The target is human adapter SH3BGRL: VIRVYIASSSGSTAIKKKQQDVLGFLEANKIGFEEKDIAANEENRKWMRENVPENSRPATGYPLPPQIFNESQYRGDYDAFFEARENNAVYAFLGLTAPPGSKEAEVQAKQQA

Starting antibody Fv, numbered sequentially along each chain: VH: EVQLVESGAEVKKPGSSVKVSCKASGGTFSNYAISWVRQAPGQGPEWMGWIIPILGIANYAPKFQGRVTITADDFAGTVYMELSSLRSEDTAMYYCARDEYWYSGMDVWGKGTTVTVSS VL: QSVLTQPPSVSAAPGQKVTISCSGSSSNIGNNYVSWYQQLPGTAPKLLIYDNNKRPSGIPDRFSGSKSGTSATLGITGLQTGDEANYYCGTWDSSLSAGVVFGGGTKLTVL

Computed backbone of the complex, before any changes:
């Protein structure tokens, strides 16, 4: 199960847009996911802090939402998601198999040929 | 190197309000938690509440719920604490403190500012 | 009346070791990270220990922290006269009145 850590009450327009971009993509592609709200739930904040790898944290402060996991395995932040989407590699980024006939499956088949 | 500077000492009458500011040298608070902690003479520290501006949350200790408001101005790099309905028991040193590690400790403290409530 | 209980005072001679205890509950120490603060007279508290047992940069390794169950301990070895201060434990309390709680403090005297 894909888990996306988000801050529902964020005052940052940039964070709200990044969160919506990730969640909107998952919904549009019928990828099952759970939202983990770090604004309303202190256990989610604690878990996210503990499970985002040190090398994926910002130079100062806490890692910013959205943060993307497959179960408990860290997948990346918004920048990683955006890059994966630009390269037609979002399913691989999420640790999922691309659907047969999808653009991602086609691109991967051409690269291996 | 981050330093926190609270606004100057204040003398207030019972029933009034006080608003104390906390400014970070050379930066903003956007992805840190900023707490307000007070300490009455001869007593230990007492957490009043915190704000995490980037997440859009502020939480207050139950003792101060309804009397305290903590806000932030990210452009100014300033956090404010307002305490209303002041009484003599509110006489204390007030500190702002930064928590870089979220829930694990307040690593940078201001020098504190005194609020005296007297009739 | 503090949620976290500390002894009101401890004392030892220079060069010796002391420990300062902090007793809480499952809603605070048991499930959350513990921090320790030193407060010298007339100064703001200073973080000594975070995440139960980690030292910020600049804190010498003669200060140590540990946690077991619902109790935490600050250890100070090689006591110096400059260590005379009040020491406070702090942690998050996850109960219905969630927030940061501090111990009542322990005054360390170095004789």
């Amino acid at each position: 199960v894909i888990r996306v850590y988000i801050a529902s009450s964020s005052g940052s327009t940039a964070i709200k847009k990044k969160q919506q971009d990730v969640l909107g993509f998952l919904e549009a592609n019928k990828i099952g996911f759970e939202e983990k709200d770090i604004a309303a739930n202190e256990e989610n904040r604690k878990w996210m802090r503990e499970n985002v790898p040190e090398n994926s944290r910002p130079a100062t402060g806490y890692p910013l939402p959205p943060q993307i996991f497959n179960e408990s395995q860290y997948r990346g932040d918004y920048d990683a998601f955006f890059e994966a989407r630009e390269n037609n590699a979002v399913y691989a980024f999420l640790g999922l198999t691309a659907p047969p006939g999808s653009k991602e499956a086609e691109v991967q088949a051409k690269q291996q040929a | 190197e981050v330093q926190l500077v609270e606004s100057g000492a204040e003398v207030k009458k019972p029933g009034s309000s006080v608003k104390v500011s906390c400014k970070a040298s050379g930066g903003t608070f956007s992805n840190y938690a900023i707490s307000w902690v007070r300490q009455a003479p001869g007593q230990g520290p007492e957490w009043m509440g915190w704000i995490i501006p980037i997440l859009g949350i502020a939480n207050y200790a139950p003792k101060f719920q309804g009397r305290v408001t903590i806000t932030a101005d990210d452009f100014a790099g300033t956090v404010y604490m307002e305490l209303s309905s002041l009484r003599s028991e509110d006489t204390a040193m007030y500190y702002c403190a930064r928590d870089e590690y979220w829930y694990s400790g307040m690593d940078v403290w201001g020098k504190g500012t005194t609020v005296t409530v007297s009739s | 009346q503090s949620v976290l209980t500390q002894p009101p005072s401890v004392s030892a001679a220079p060069g010796q070791k002391v420990t300062i205890s902090c007793s809480g509950s499952s809603s605070n120490i048991g499930n959350n990270y513990v921090s320790w603060y030193q407060q010298l007279p007339g100064t703001a508290p200073k973080l000594l220990i975070y995440d139960n047992n980690k030292r910020p940069s600049g804190i010498p390794d003669r200060f140590s922290g540990s946690k077991s169950g619902t109790s935490a301990t600050l250890g100070i070895t090689g006591l110096q006269t400059g260590d005379e201060a009040n020491y406070y434990c702090g942690t998050w309390d996850s109960s219905l009145s969630a927030g940061v709680v501090f111990g009542g403090g322990t005054k360390l005297t170095v004789l």

All structures and outcomes here are computed predictions, not laboratory measurements.

## Mutant 1

Problem: With H: and L: marking the antibody's heavy and light chains, and target residues unprefixed, how does H:N31H in CDR-H1 fare?

Solution: It ranks about the same as the start and is set aside. H:Asn31 makes a backbone hydrogen bond with Tyr62, whereas histidine rests against Leu64, apparently an even trade.

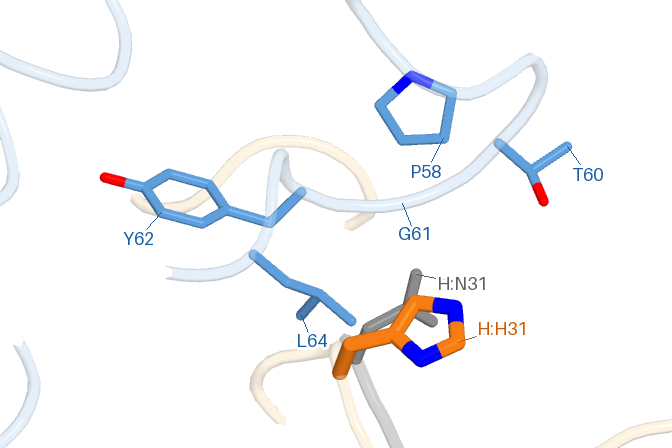
H:N31H near Tyr62 and Leu64, with the old side chain gray, the new one orange and target residues blue. Dashes in these pictures mark polar contacts in a single prediction; only those that persist from model to model count as bonds in the text.

## Mutant 2

Problem: What does H:S104D/H:G105A do in CDR-H3?

Solution: It ranks slightly lower and is dropped. H:Asp104 forms a salt bridge with Arg49, which serine only grazed, while H:Ala105 stays off the target. Lost packing against Ile38 and Glu50 may outweigh the bridge.

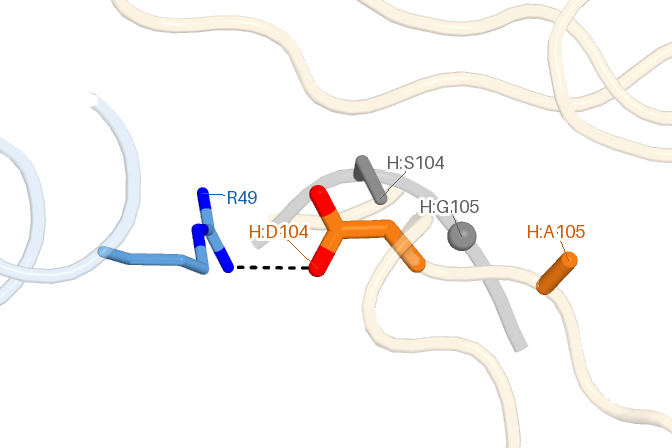
H:S104D/H:G105A with Arg49.

## Mutant 3

Problem: How does H:Y101M, in the same loop, compare?

Solution: The ranking holds level, so tyrosine stays. The ring only skims Arg49 and Tyr62, while H:Met101 hydrogen-bonds to Arg49 through its backbone. H:Trp102 loses its packing on that arginine, perhaps cancelling the gain.

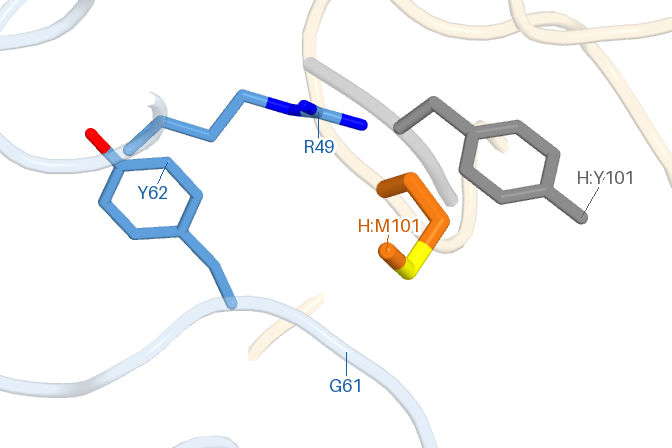
H:Y101M near Arg49 and Tyr62.

## Mutant 4

Problem: What follows from H:Y103E in CDR-H3?

Solution: It ranks slightly higher and becomes the best design so far. Tyrosine merely brushed Glu42, Arg45 and Lys46, but glutamate forms a salt bridge with Arg45. An acid plausibly suits this largely basic helix face.

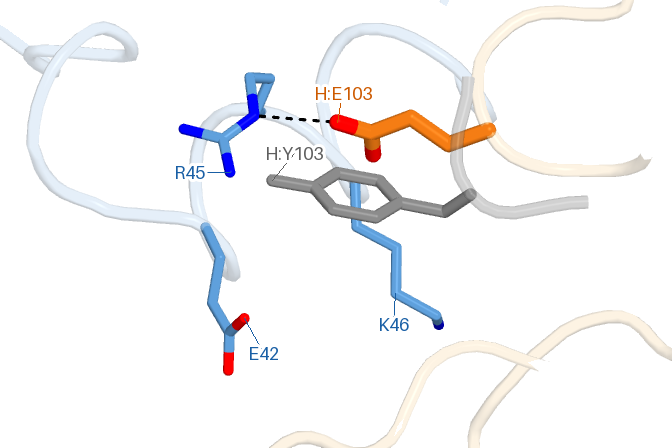
H:Y103E beside Glu42, Arg45 and Lys46.

## Mutant 5

Problem: Where does H:N31R/H:I54F/H:E103D rank?

Solution: About level with the best design so far, which stands. H:Arg31 spreads over the loop around Tyr62, and H:Phe54 in CDR-H2 gains Tyr62 and Pro65 while leaving Ser12. The shorter H:Asp103 loses the Arg45 bridge, possibly offsetting the added packing.

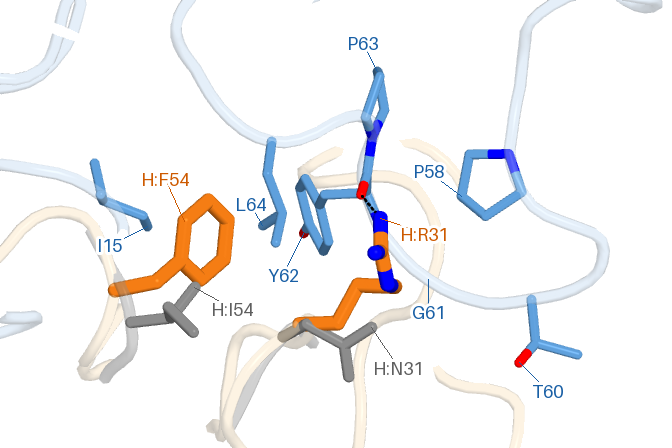
H:N31R/H:I54F near Ile15, Tyr62 and Leu64.

## Mutant 6

Problem: What is the effect of H:I52F/H:E103D/L:A98G?

Solution: It is predicted to boost binding, and all three swaps carry forward. H:Phe52 in CDR-H2 packs against Tyr62, which isoleucine hardly reached. The acid at H:103 moves its salt bridge from Arg45 to Arg49, and L:Gly98 gives up a faint touch on Glu42. Aromatic packing may help, but no swap is isolated.

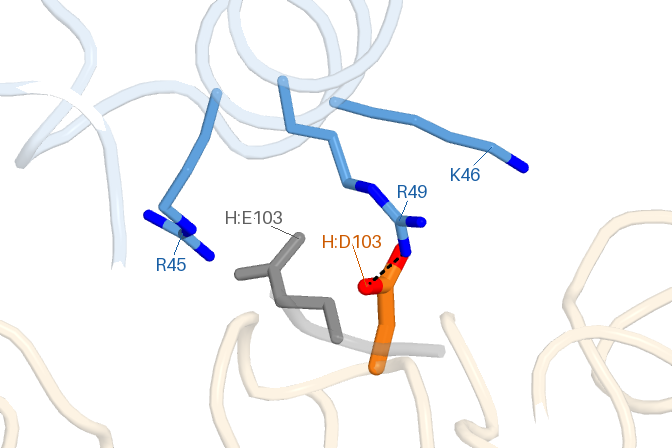
H:E103D with Arg45, Lys46 and Arg49.

## Mutant 7

Problem: How does H:N31R/H:N59K/L:S94T/L:G98A fare?

Solution: Predicted affinity is lower, and the set is discarded. H:Arg31 adds loop packing, H:Lys59 makes no lasting contact and L:Ala98 grazes Glu42. In CDR-L3, threonine loses the hydrogen bond from L:Ser94 to Glu42, a possible cause, although H:Tyr101 also loses its bond to Arg57.

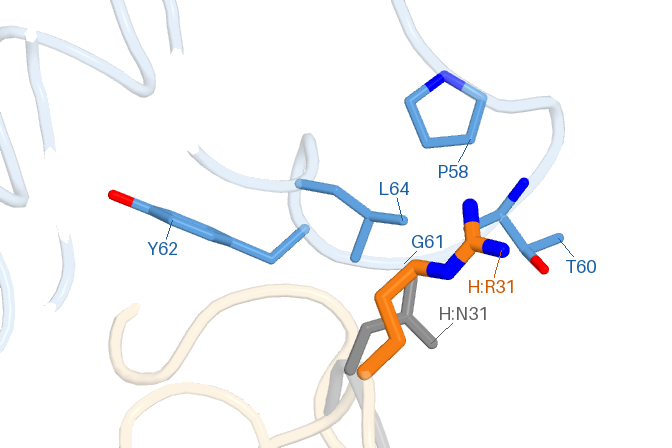
H:N31R near Pro58, Thr60 and Tyr62.

## Mutant 8

Problem: What about H:S35H/H:N59K/L:G98A?

Solution: The ranking hardly moves, and nothing is kept. Neither heavy-chain position engages the target before or after, and the methyl of L:Ala98 only brushes Glu42.

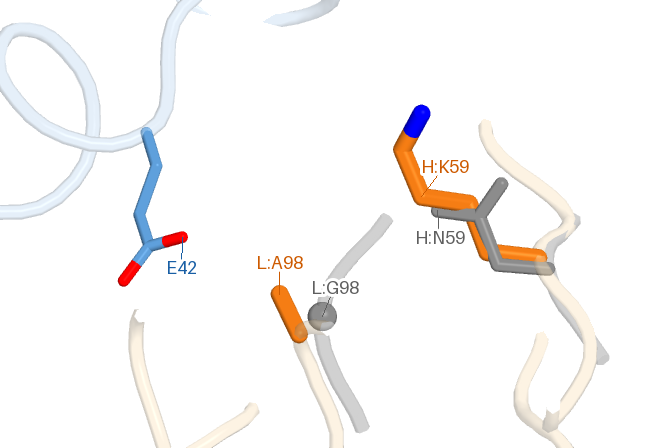
H:N59K/L:G98A with Glu42.

## Mutant 9

Problem: What does H:N31R do alone?

Solution: Predicted affinity is essentially unchanged, so asparagine remains. Arginine keeps the backbone bond with Tyr62 and reaches Pro58 and Leu64, but gives up Thr60 and Gly61. H:Trp102 also loses packing on Arg49 and Tyr62, so contacts seem merely redistributed.

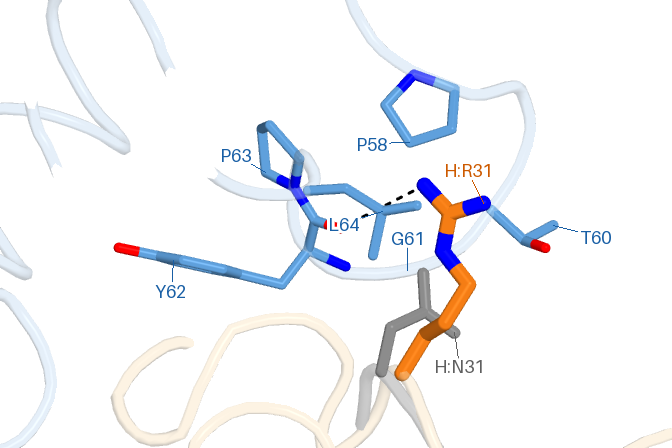
H:N31R beside Pro58, Tyr62 and Leu64.

## Mutant 10

Problem: How does H:G27F/H:S35H/L:G98A compare?

Solution: It ranks slightly better and becomes the best design so far. Neither CDR-H1 position holds a target contact before or after, and L:Ala98 just skims Glu42. Comparison with mutant 8 points to gaining H:Phe27 or omitting H:Lys59, but direct contacts explain neither.

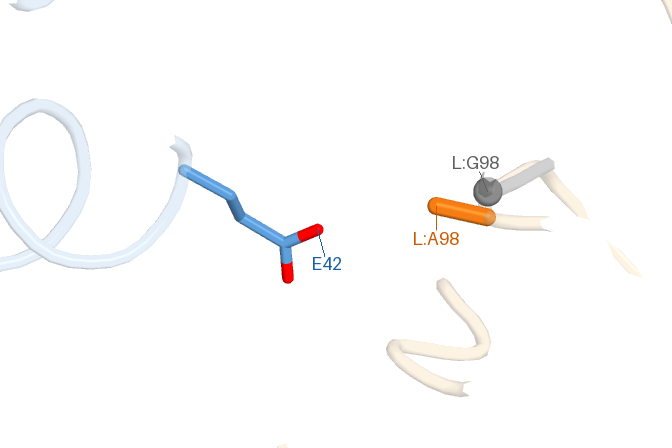
L:G98A near Glu42.

## Mutant 11

Problem: What happens with H:F27G/H:N59K/L:N32Q?

Solution: It ranks slightly worse and is dropped. L:Gln32 in CDR-L1, like asparagine, only grazes Glu42 and Lys46, and both heavy-chain positions remain out of contact. The bond from L:Ser94 to Glu42 disappears, which may explain the dip.

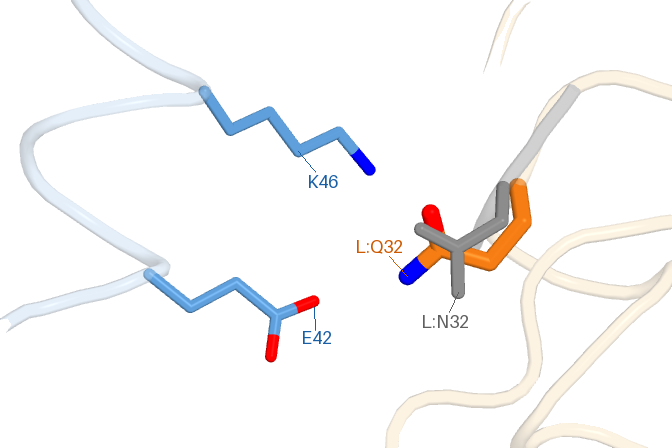
L:N32Q near Glu42 and Lys46.

## Mutant 12

Problem: Where does H:T28P in CDR-H1 land?

Solution: It ranks about the same, and threonine stays. Proline lightly touches Thr60 where threonine had no stable contact, suggesting a peripheral position.

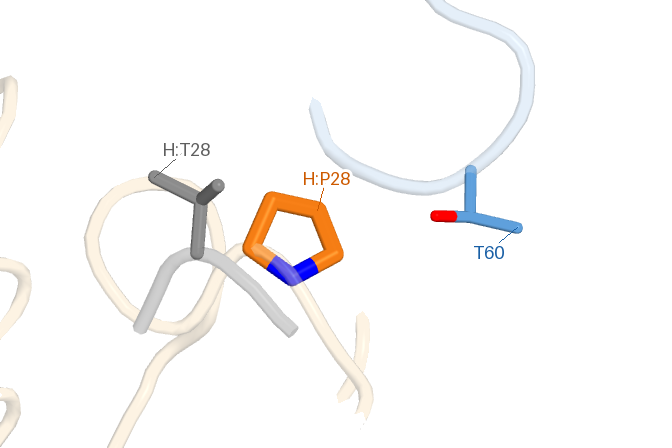
H:T28P beside Thr60.

## Mutant 13

Problem: What comes of H:N31R/H:N59K?

Solution: Predicted binding is little changed, and neither swap is kept. H:Arg31 lies against Leu64, replacing faint contacts with Gly61 and Tyr62, while H:Lys59 finds no partner. A lost backbone bond between H:Leu55 and Ser10 may offset the gains.

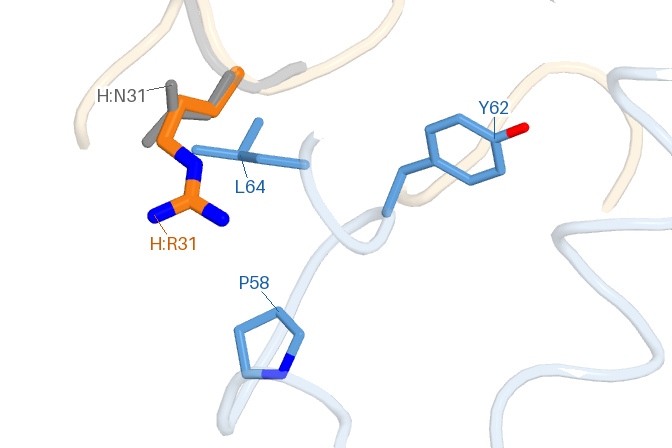
H:N31R with Pro58, Tyr62 and Leu64.

## Mutant 14

Problem: How does H:F27G/H:N59K/L:N32E fare?

Solution: It ranks lower and is discarded. L:Glu32 turns a faint contact into a salt bridge with Lys46, and the heavy-chain swaps stay off the target. However, L:Ser94 loses Glu42, and the backbones of H:Leu55 and H:Gly56 lose bonds to Ser10 and Ser9. Only L:32 differs from mutant 11, so glutamate seems to cost more than its bridge returns.

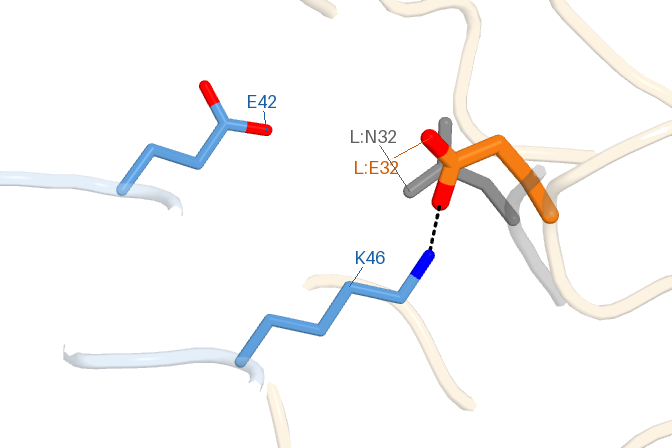
L:N32E near Glu42 and Lys46.

## Mutant 15

Problem: What does H:N59K/H:W102Y do?

Solution: It is predicted to diminish binding and is not kept. H:Trp102 in CDR-H3 nestles against Arg45, Lys46, Arg49 and Tyr62. The smaller tyrosine hydrogen-bonds to the Lys46 backbone but packs only against Arg45 and Tyr62. Lost ring surface is the likely cause, though the noncontacting H:Lys59 may contribute.

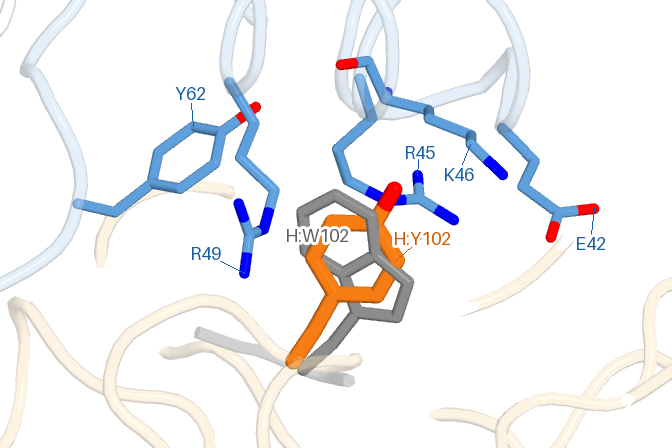
H:W102Y among Arg45, Lys46, Arg49 and Tyr62.

## What SH3BGRL wants from a binder

The best design overall is mutant 10: VH: EVQLVESGAEVKKPGSSVKVSCKASGFTFSNYAIHWVRQAPGQGPEWMGWIFPILGIANYAPKFQGRVTITADDFAGTVYMELSSLRSEDTAMYYCARDEYWDSGMDVWGKGTTVTVSS VL: QSVLTQPPSVSAAPGQKVTISCSGSSSNIGNNYVSWYQQLPGTAPKLLIYDNNKRPSGIPDRFSGSKSGTSATLGITGLQTGDEANYYCGTWDSSLSAGVVFGGGTKLTVL

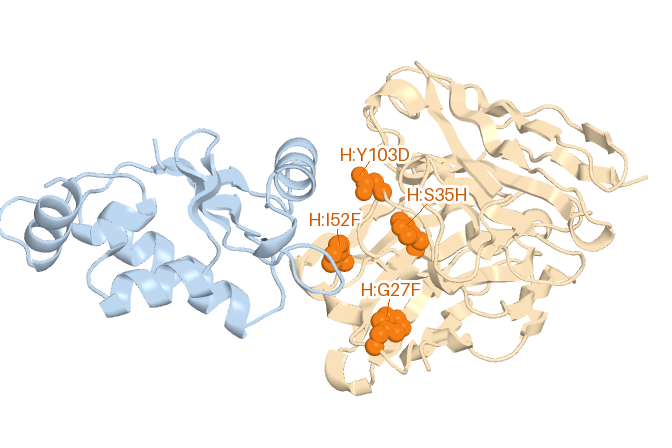
The final complex, with the target pale blue, the binder pale orange and side chains that differ from the start as orange spheres.

This design carries H:G27F/H:S35H/H:I52F/H:Y103D, with L:Ala98 restored. It ranks far better than the start, and its modelled interface is moderately confident.

The predictions favor large aromatics around Tyr62 and the neighboring helix, namely H:Trp102 and probably H:Phe52, plus an acid at H:103 facing Arg45 or Arg49. They retain hydrophobic H:Ile54 and H:Leu55, whose backbones bond to Ser9 and Ser10, along with L:Asp51 pairing with Arg49, and L:Trp92 and L:Ser94 hydrogen-bonding to Glu42.

Larger side chains at H:31 bring no predicted gain. Combinations that shrink H:Trp102, replace L:Ser94 or add acids at H:104 or L:32 rank lower, so a new salt bridge appears worthwhile only when the surrounding contacts survive.